# Designing a minibinder for an MPN domain protein

The target is an MPN domain-containing protein from Erythrobacteraceae, possibly a single domain of a larger protein. Its site spans helices, loops and strands, mixing nonpolar patches with charged side chains.

Target sequence: MGIEVASEVIDLILAEAAAAHPHECCGILLGIDGRIENAVPCANVHPEPARHFEIDPSALIAAHKAARAGGLQVLGYYHSHPTGYAEPSATDRAMAAGDGRVWAIAAGGRIGWWRACADGFKPLCP

Starting binder, 92 residues: SHYKREAIKALEELIAYLERKLREEGPNPQIEELLLSVRRVHRNFRLGLVNKAYARFYIKNLKIWRDQFIEEGDKEVVRRYEKLIRKIAKLL

This is the structural model for those sequences.
Amino acid sequence: MGIEVASEVIDLILAEAAAAHPHECCGILLGIDGRIENAVPCANVHPEPARHFEIDPSALIAAHKAARAGGLQVLGYYHSHPTGYAEPSATDRAMAAGDGRVWAIAAGGRIGWWRACADGFKPLCP
Amino acid sequence: SHYKREAIKALEELIAYLERKLREEGPNPQIEELLLSVRRVHRNFRLGLVNKAYARFYIKNLKIWRDQFIEEGDKEVVRRYEKLIRKIAKLL
């Protein structure tokens, strides 16, 4: 049905997507009890950042360390599609683990919210 | 071609080890994160999408993860990472 997202996270993702254009931006979604409270912008370290993203492994490691120390949990990720739709690409769909994590995909001034389920991405409504 | 097949085999061994670790030790969000990354590298190798620039990129990322597991004292993951890094480096 839905997902709870702090409005500051929505504003941040859209600002990061605009600033990174024509490259993909990316980052980590953090929260507690399934509510997304914060987002951490991350460097897109992919060698072809206009068409792909890769979150800097150091950022992922730091987020998981903070979560183990009692901070916000890693609930998912965001990235942008500079010329695409706010929907998972064929590559995104092939790489999803079906682990229930949230994917926020920014395109055209909008954000698509998705849950990575075992049988595919399912849309979420913030 | 030979070096690519060896890298693919090392990736498959690492994936199998990480999957077993999750089954035997239970959920671990950092290991789950790592498994996503390794599966992505494996897919690109099998699809023939790994050139020298991608190989350098993968080695850089693998070293960052290896150093984390050195810090945690996980000798089995470290050994498998070092093997994988060596196999990918043969493509350079």
């Amino acid at each position: 049905m839905g997902i709870e997202v702090a409005s500051e996270v929505i504003d941040l993702i859209l600002a990061e997507a605009a600033a990174a254009h024509p490259h993909e931006c990316c980052g980590i979604l953090l929260g507690i009890d399934g509510r997304i409270e914060n987002a951490v912008p991350c460097a897109n370290v992919h060698p072809e950042p206009a068409r792909h993203f890769e979150i800097d492994p150091s950022a992922l490691i730091a987020a998981h360390k903070a979560a183990r120390a009692g901070g916000l949990q890693v609930l998912g990720y965001y990235h942008s599609h500079p010329t695409g739709y706010a929907e998972p690409s064929a590559t995104d769909r092939a790489m999803a683990a079906g682990d229930g994590r949230v994917w926020a995909i920014a395109a055209g001034g909008r954000i698509g919210w998705w849950r990575a389920c075992a049988d595919g991405f399912k849309p979420l409504c913030p | 071609s030979h070096y690519k097949r060896e890298a693919i085999k090392a990736l498959e061994e690492l994936i199998a080890y990480l999957e077993r670790k999750l089954r035997e030790e239970g959920p671990n969000p950092q290991i789950e994160e790592l498994l996503l990354s390794v599966r992505r590298v494996h897919r690109n190798f099998r699809l023939g999408l790994v050139n020298k620039a991608y190989a350098r990129f993968y080695i850089k990322n693998l070293k960052i993860w290896r150093d984390q597991f050195i810090e945690e004292g996980d000798k089995e993951v470290v050994r498998r990472y070092e093997k994988l890094i060596r196999k990918i480096a043969k493509l350079l």

All structures and outcomes here are computed rather than measured, so real binding may differ. Every change is made in the binder, and each mutant is built on and compared with the best design so far.

## The contact faces of helices 2 and 3

Q: What does Leu36→Tyr + Tyr54→Thr + Gln68→Met do?

A: Predicted binding is reduced. Tyr36, on helix 2, adds contact with target Ala96. On helix 3, however, the short Thr54 gives up most packing against the target's His46–Glu48 loop and the hydrogen bond to Glu48, while Met68 cannot hydrogen-bond to target Lys65. These losses probably outweigh the gain.

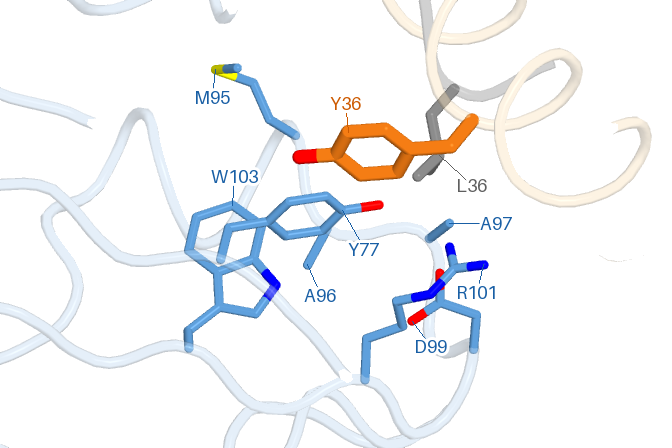
Leu36→Tyr near target Ala96 and Ala97, with the old side chain gray, the new one orange and target residues blue. Dashes in these pictures mark polar contacts in a single prediction; a bond that most other predictions lack is treated as absent in the text.

Q: How does Gln30→Asn fare?

A: It ranks worse. Gln30, on helix 2, lies against target His64 and hydrogen-bonds to target Arg68, whereas the shorter amide hardly reaches either. New contacts form nearby, but binder Gln68 and Glu72 lose their polar links to the target.

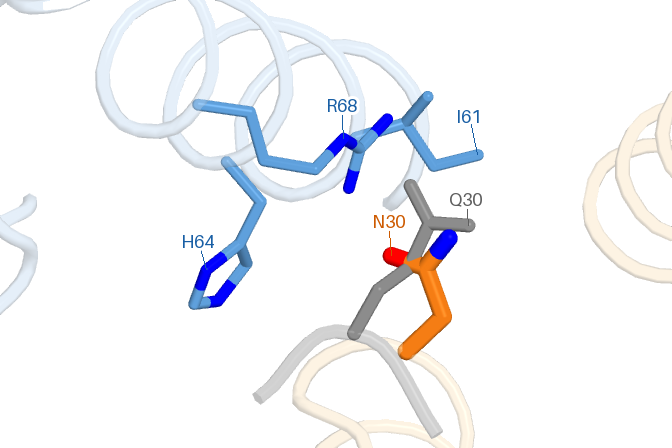
Gln30→Asn beside target Ile61, His64 and Arg68.

Q: What follows from Glu33→Arg + Ala53→Lys + Phe57→Gln?

A: The combination is predicted to be severely damaging, and the binder cannot be placed reliably. Glu33, on helix 2, normally hydrogen-bonds to target His64 and Tyr77 and pairs with target Arg101. Reversing its charge is a plausible cause, though not isolated here.

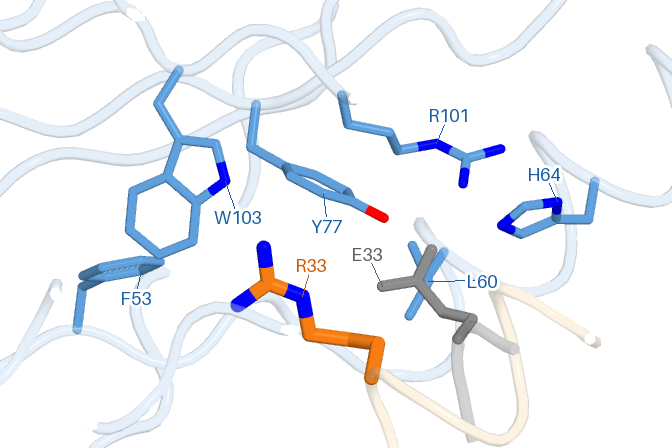
Glu33→Arg among target Leu60, His64, Tyr77 and Arg101.

Q: What about Arg39→Phe + Trp65→Val?

A: Predicted affinity is far lower, with no dependable model of the complex. Arg39 only grazes target Met95, but Trp65 on helix 3 covers target Pro57 and Ile61. Valine may be too small for that nonpolar patch.

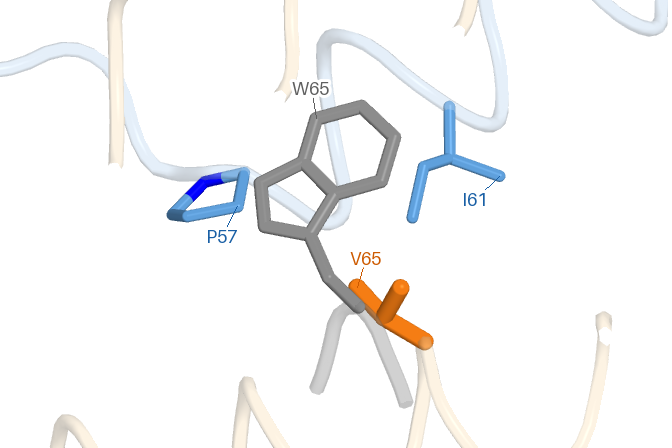
Trp65→Val opposite target Pro57 and Ile61.

Q: How does Glu33→Asp + Arg40→Ile + Arg43→Lys compare?

A: It ranks far worse, and its position on the target is uncertain. Aspartate may fall short of Glu33's partners, isoleucine cannot reproduce Arg40's salt bridge to target Glu54, and Arg43's packing against target Ala94 and Met95 may be disturbed. These effects cannot be separated.

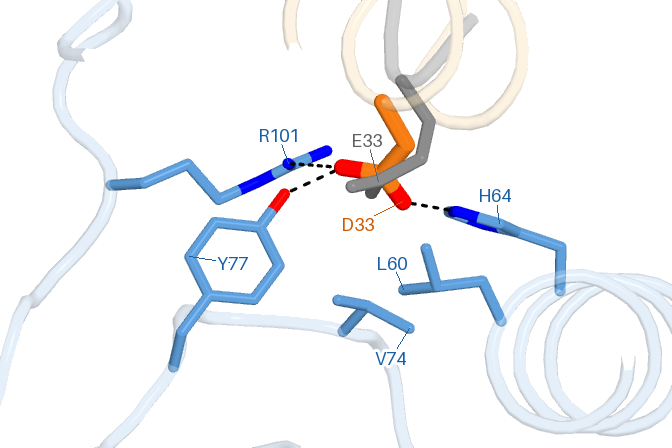
Glu33→Asp near target His64, Tyr77 and Arg101.

Q: What happens with Gln30→Asn + Arg40→Leu?

A: The pair is predicted to be neutral. Asn30 again sits loosely, and Leu40 forfeits the salt bridge to target Glu54, which therefore seems dispensable. The contacts do not explain why the pair fares better than Asn30 alone.

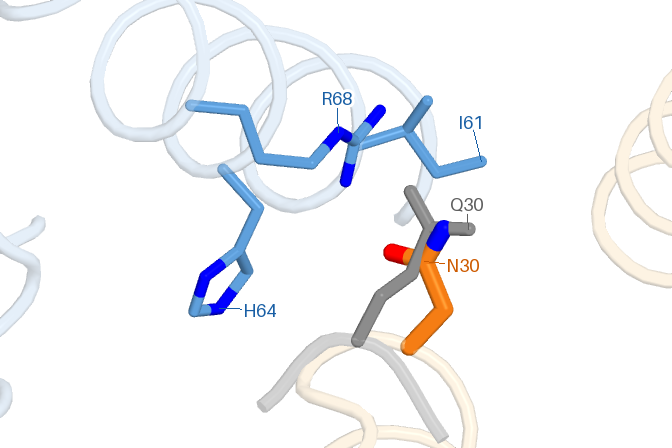
Gln30→Asn with target Ile61, His64 and Arg68.

Q: And Arg40→Trp + Trp65→Ile?

A: Predicted binding is greatly reduced, and no reliable arrangement emerges. Trp40 may crowd the target near Glu54 and Met95. Alternatively, as suspected for valine, isoleucine may be a poor substitute for Trp65's broad ring.

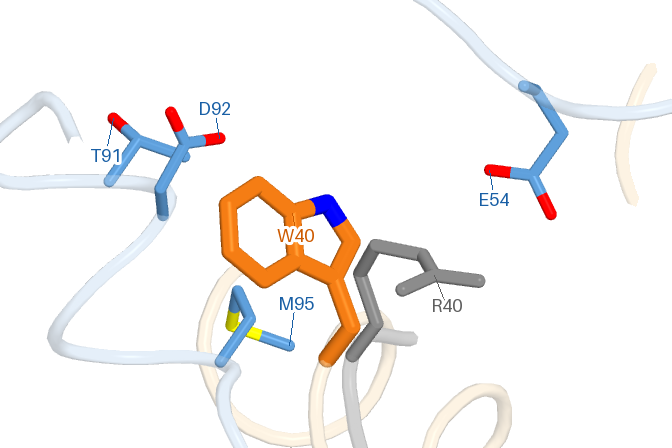
Arg40→Trp, laid onto the earlier design's pose, near target Glu54, Thr91 and Met95.

Q: What does Phe57→Gln do alone?

A: It is predicted to be strongly beneficial and is carried forward. Phe57, on helix 3, contacts target Val45, His46, Pro47 and Glu54, while glutamine keeps only Val45 and Pro47. Binder Ala53 settles against the same proline, and binder Tyr54 loses its hydrogen bond. A flexible polar side chain may suit this partly charged loop better than a rigid ring. The earlier mutant containing Gln57 thus probably suffers from its other changes.

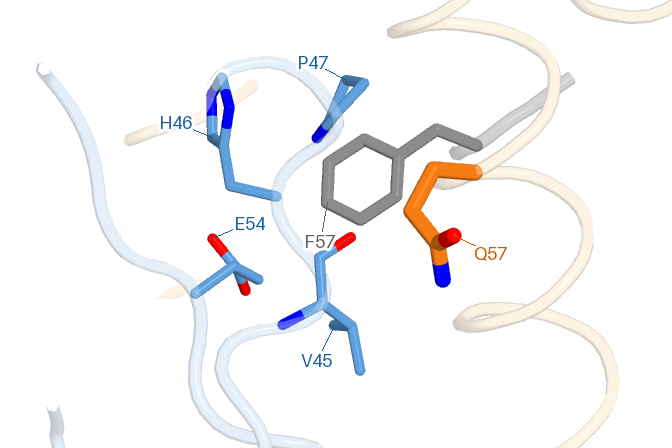
Phe57→Gln against target Val45, His46, Pro47 and Glu54.

## Around the target helix from Pro57 to Arg68

Q: What is the effect of Gln30→Phe + Ser37→Phe + Gln68→Phe?

A: Predicted affinity is higher, and this becomes the best design so far. Phe30 spreads across target Ile61, His64, Lys65 and Arg68. Phe68 lies against target Ile61 and Lys65, and Phe37 meets target Glu54, which serine scarcely reaches. Both glutamines' hydrogen bonds disappear, but ring packing, partly against the carbon stems of charged residues, seems to more than compensate. No single change can take the credit.

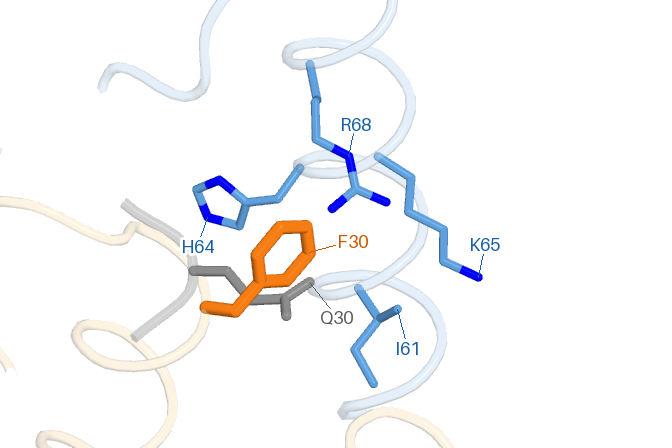
Gln30→Phe over target Ile61, His64, Lys65 and Arg68.

Q: Where does Arg40→Thr + Glu72→Arg rank?

A: Predicted binding is essentially unchanged. Thr40 still touches target Met95, but the salt bridges to target Glu54 and Arg68 vanish, and Arg72 puts a like charge beside the latter. Neither bridge appears essential, perhaps because water screens these charges.

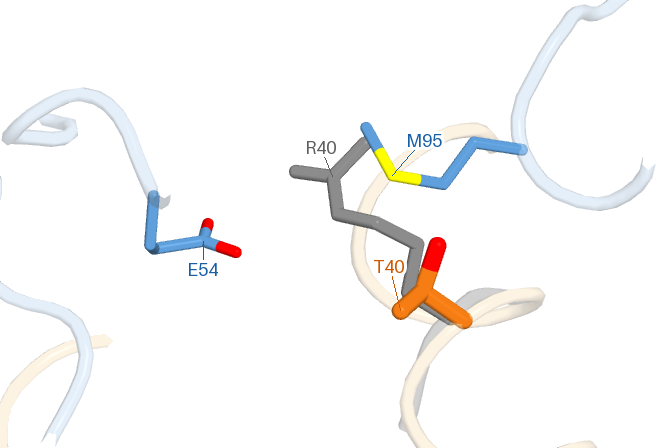
Arg40→Thr beside target Glu54 and Met95.

Q: What comes of Leu47→Glu + Asn61→Ser?

A: The pair is predicted to be tolerated, without improvement. Binder position 47 has no lasting contact either way, and Ser61 rests on target Pro57 as asparagine does.

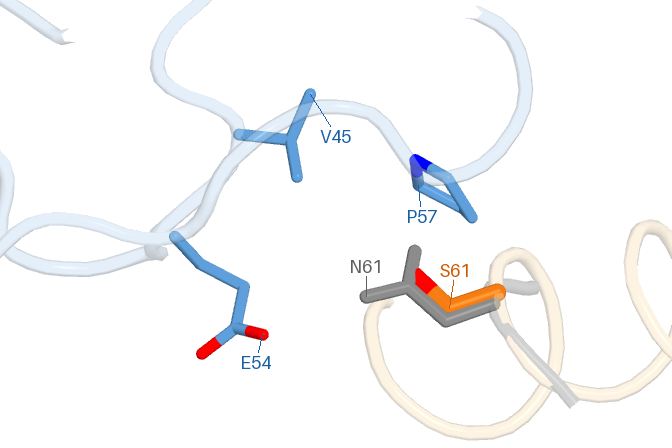
Asn61→Ser near target Val45, Glu54 and Pro57.

Q: How does Glu33→Arg + Phe37→Tyr + Ile64→Thr perform?

A: This mutant is predicted to be deleterious. Arg33 keeps a hydrogen bond to target Tyr77 and pairs with target Asp99, but leaves target Leu60 and His64 and sits near the positive target Arg101. Tyr37 and Thr64 retain their predecessors' contacts, making position 33 the likeliest cause.

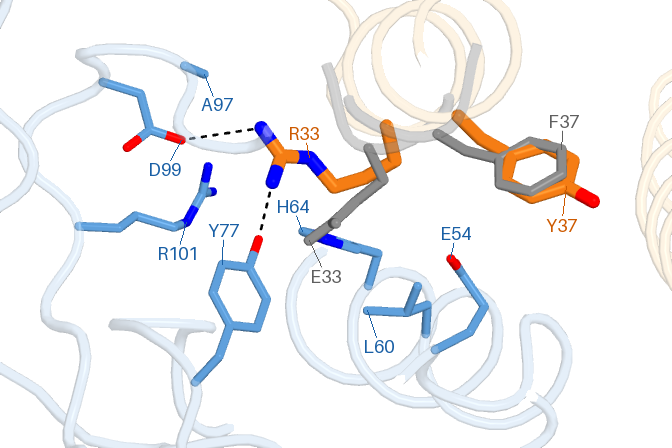
Glu33→Arg + Phe37→Tyr among target Glu54, His64, Tyr77, Asp99 and Arg101.

Q: What about Phe30→Tyr + Ala53→Phe + Glu71→Gln?

A: Predicted affinity is lower. Although Phe53 gains packing against target Pro47, Tyr30 loses touch with target Arg68, and uncharged Gln71 gives up the salt bridge to target Lys65. Either loss, or the added bulk at binder position 53, could be responsible.

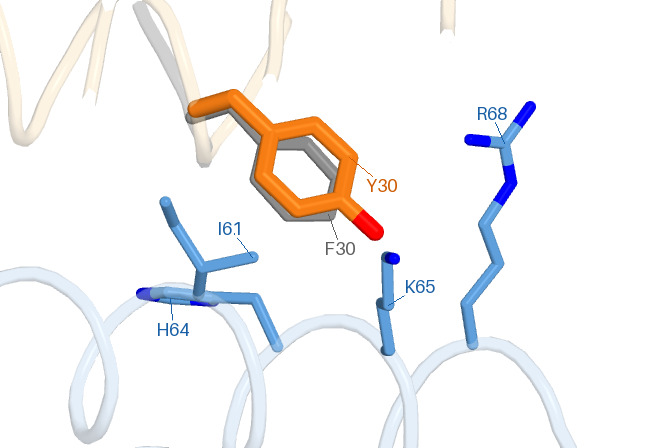
Phe30→Tyr beside target Ile61, His64, Lys65 and Arg68.

## The target loops and neighbouring contacts

Q: What results from Leu36→Asn + Tyr81→Ile?

A: Predicted binding is improved, and both changes are kept. Leu36 rests against target Ala97, whereas Asn36 only brushes target Ala97 and Asp99. Position 81, on binder helix 4, has no stable target contact before or after. The contacts leave this gain unexplained.

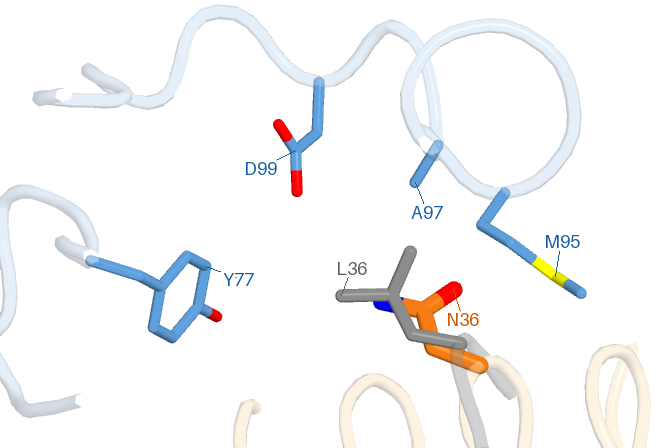
Leu36→Asn near target Tyr77, Met95, Ala97 and Asp99.

Q: How does Asn36→Gly fare?

A: It is predicted to be neutral, so Asn36 stays. Glycine drops the faint contacts with target Ala97 and Asp99, suggesting that they contribute little.

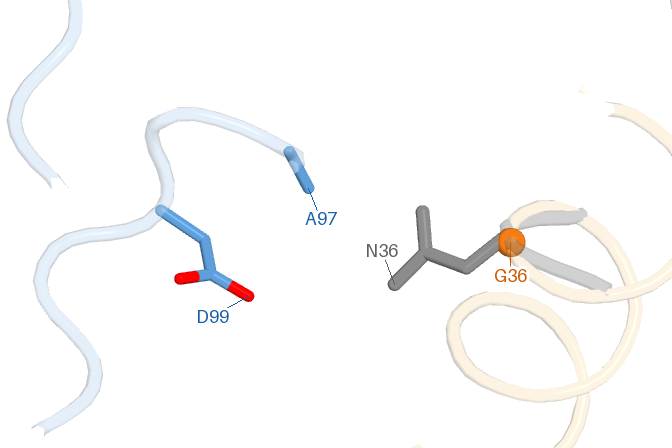
Asn36→Gly opposite target Ala97 and Asp99.

Q: What does Phe30→Tyr + Gln57→Ser do?

A: Predicted binding is about the same, and the pair is not adopted. Tyr30 trades packing against target Ile61 for hydrogen bonds to target Arg68 and the Lys65 backbone. Ser57 stays against target Pro47 and swaps packing on target Val45 for a backbone hydrogen bond. The new bonds may merely offset the lost packing.

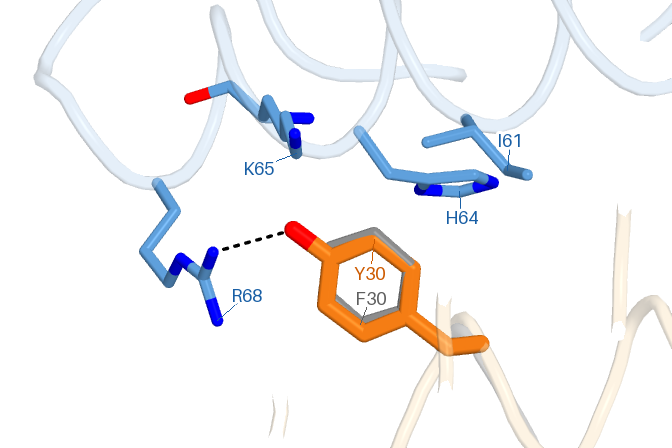
Phe30→Tyr with target Ile61, His64, Lys65 and Arg68.

## The whole interface

The best design overall carries Gln30→Phe + Leu36→Asn + Ser37→Phe + Phe57→Gln + Gln68→Phe + Tyr81→Ile. It ranks far better than the start, and its interface is predicted with confidence.

Final sequence: SHYKREAIKALEELIAYLERKLREEGPNPFIEELLNFVRRVHRNFRLGLVNKAYARQYIKNLKIWRDFFIEEGDKEVVRRIEKLIRKIAKLL

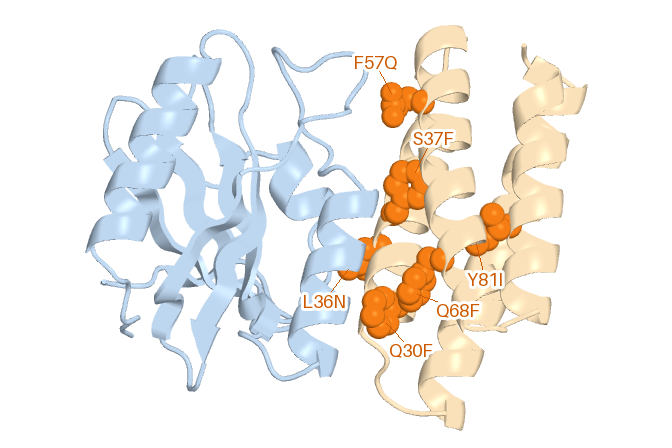
The final complex, with the target pale blue, the binder pale orange and side chains that differ from the start as orange spheres.

The predictions favor aromatic cover along the target's Pro57–Arg68 helix, supplied by binder Phe30, Trp65 and Phe68, with Phe37 against nearby target Glu54. They also favor Glu33 hydrogen-bonded to target His64 and Tyr77, and possibly Tyr54 on the target's His46–Glu48 loop and Glu71 opposite target Lys65. These preferences are inferred from combined changes. The clearest isolated one is at binder position 57, where glutamine is much preferred to phenylalanine.

Binder positions 36, 47, 61 and 72 appear more forgiving, as does position 40 with leucine or threonine. The predictions argue against shortening Gln30 to asparagine on its own, and against combinations that shorten Glu33, reverse its charge or replace Trp65 with a smaller branched side chain.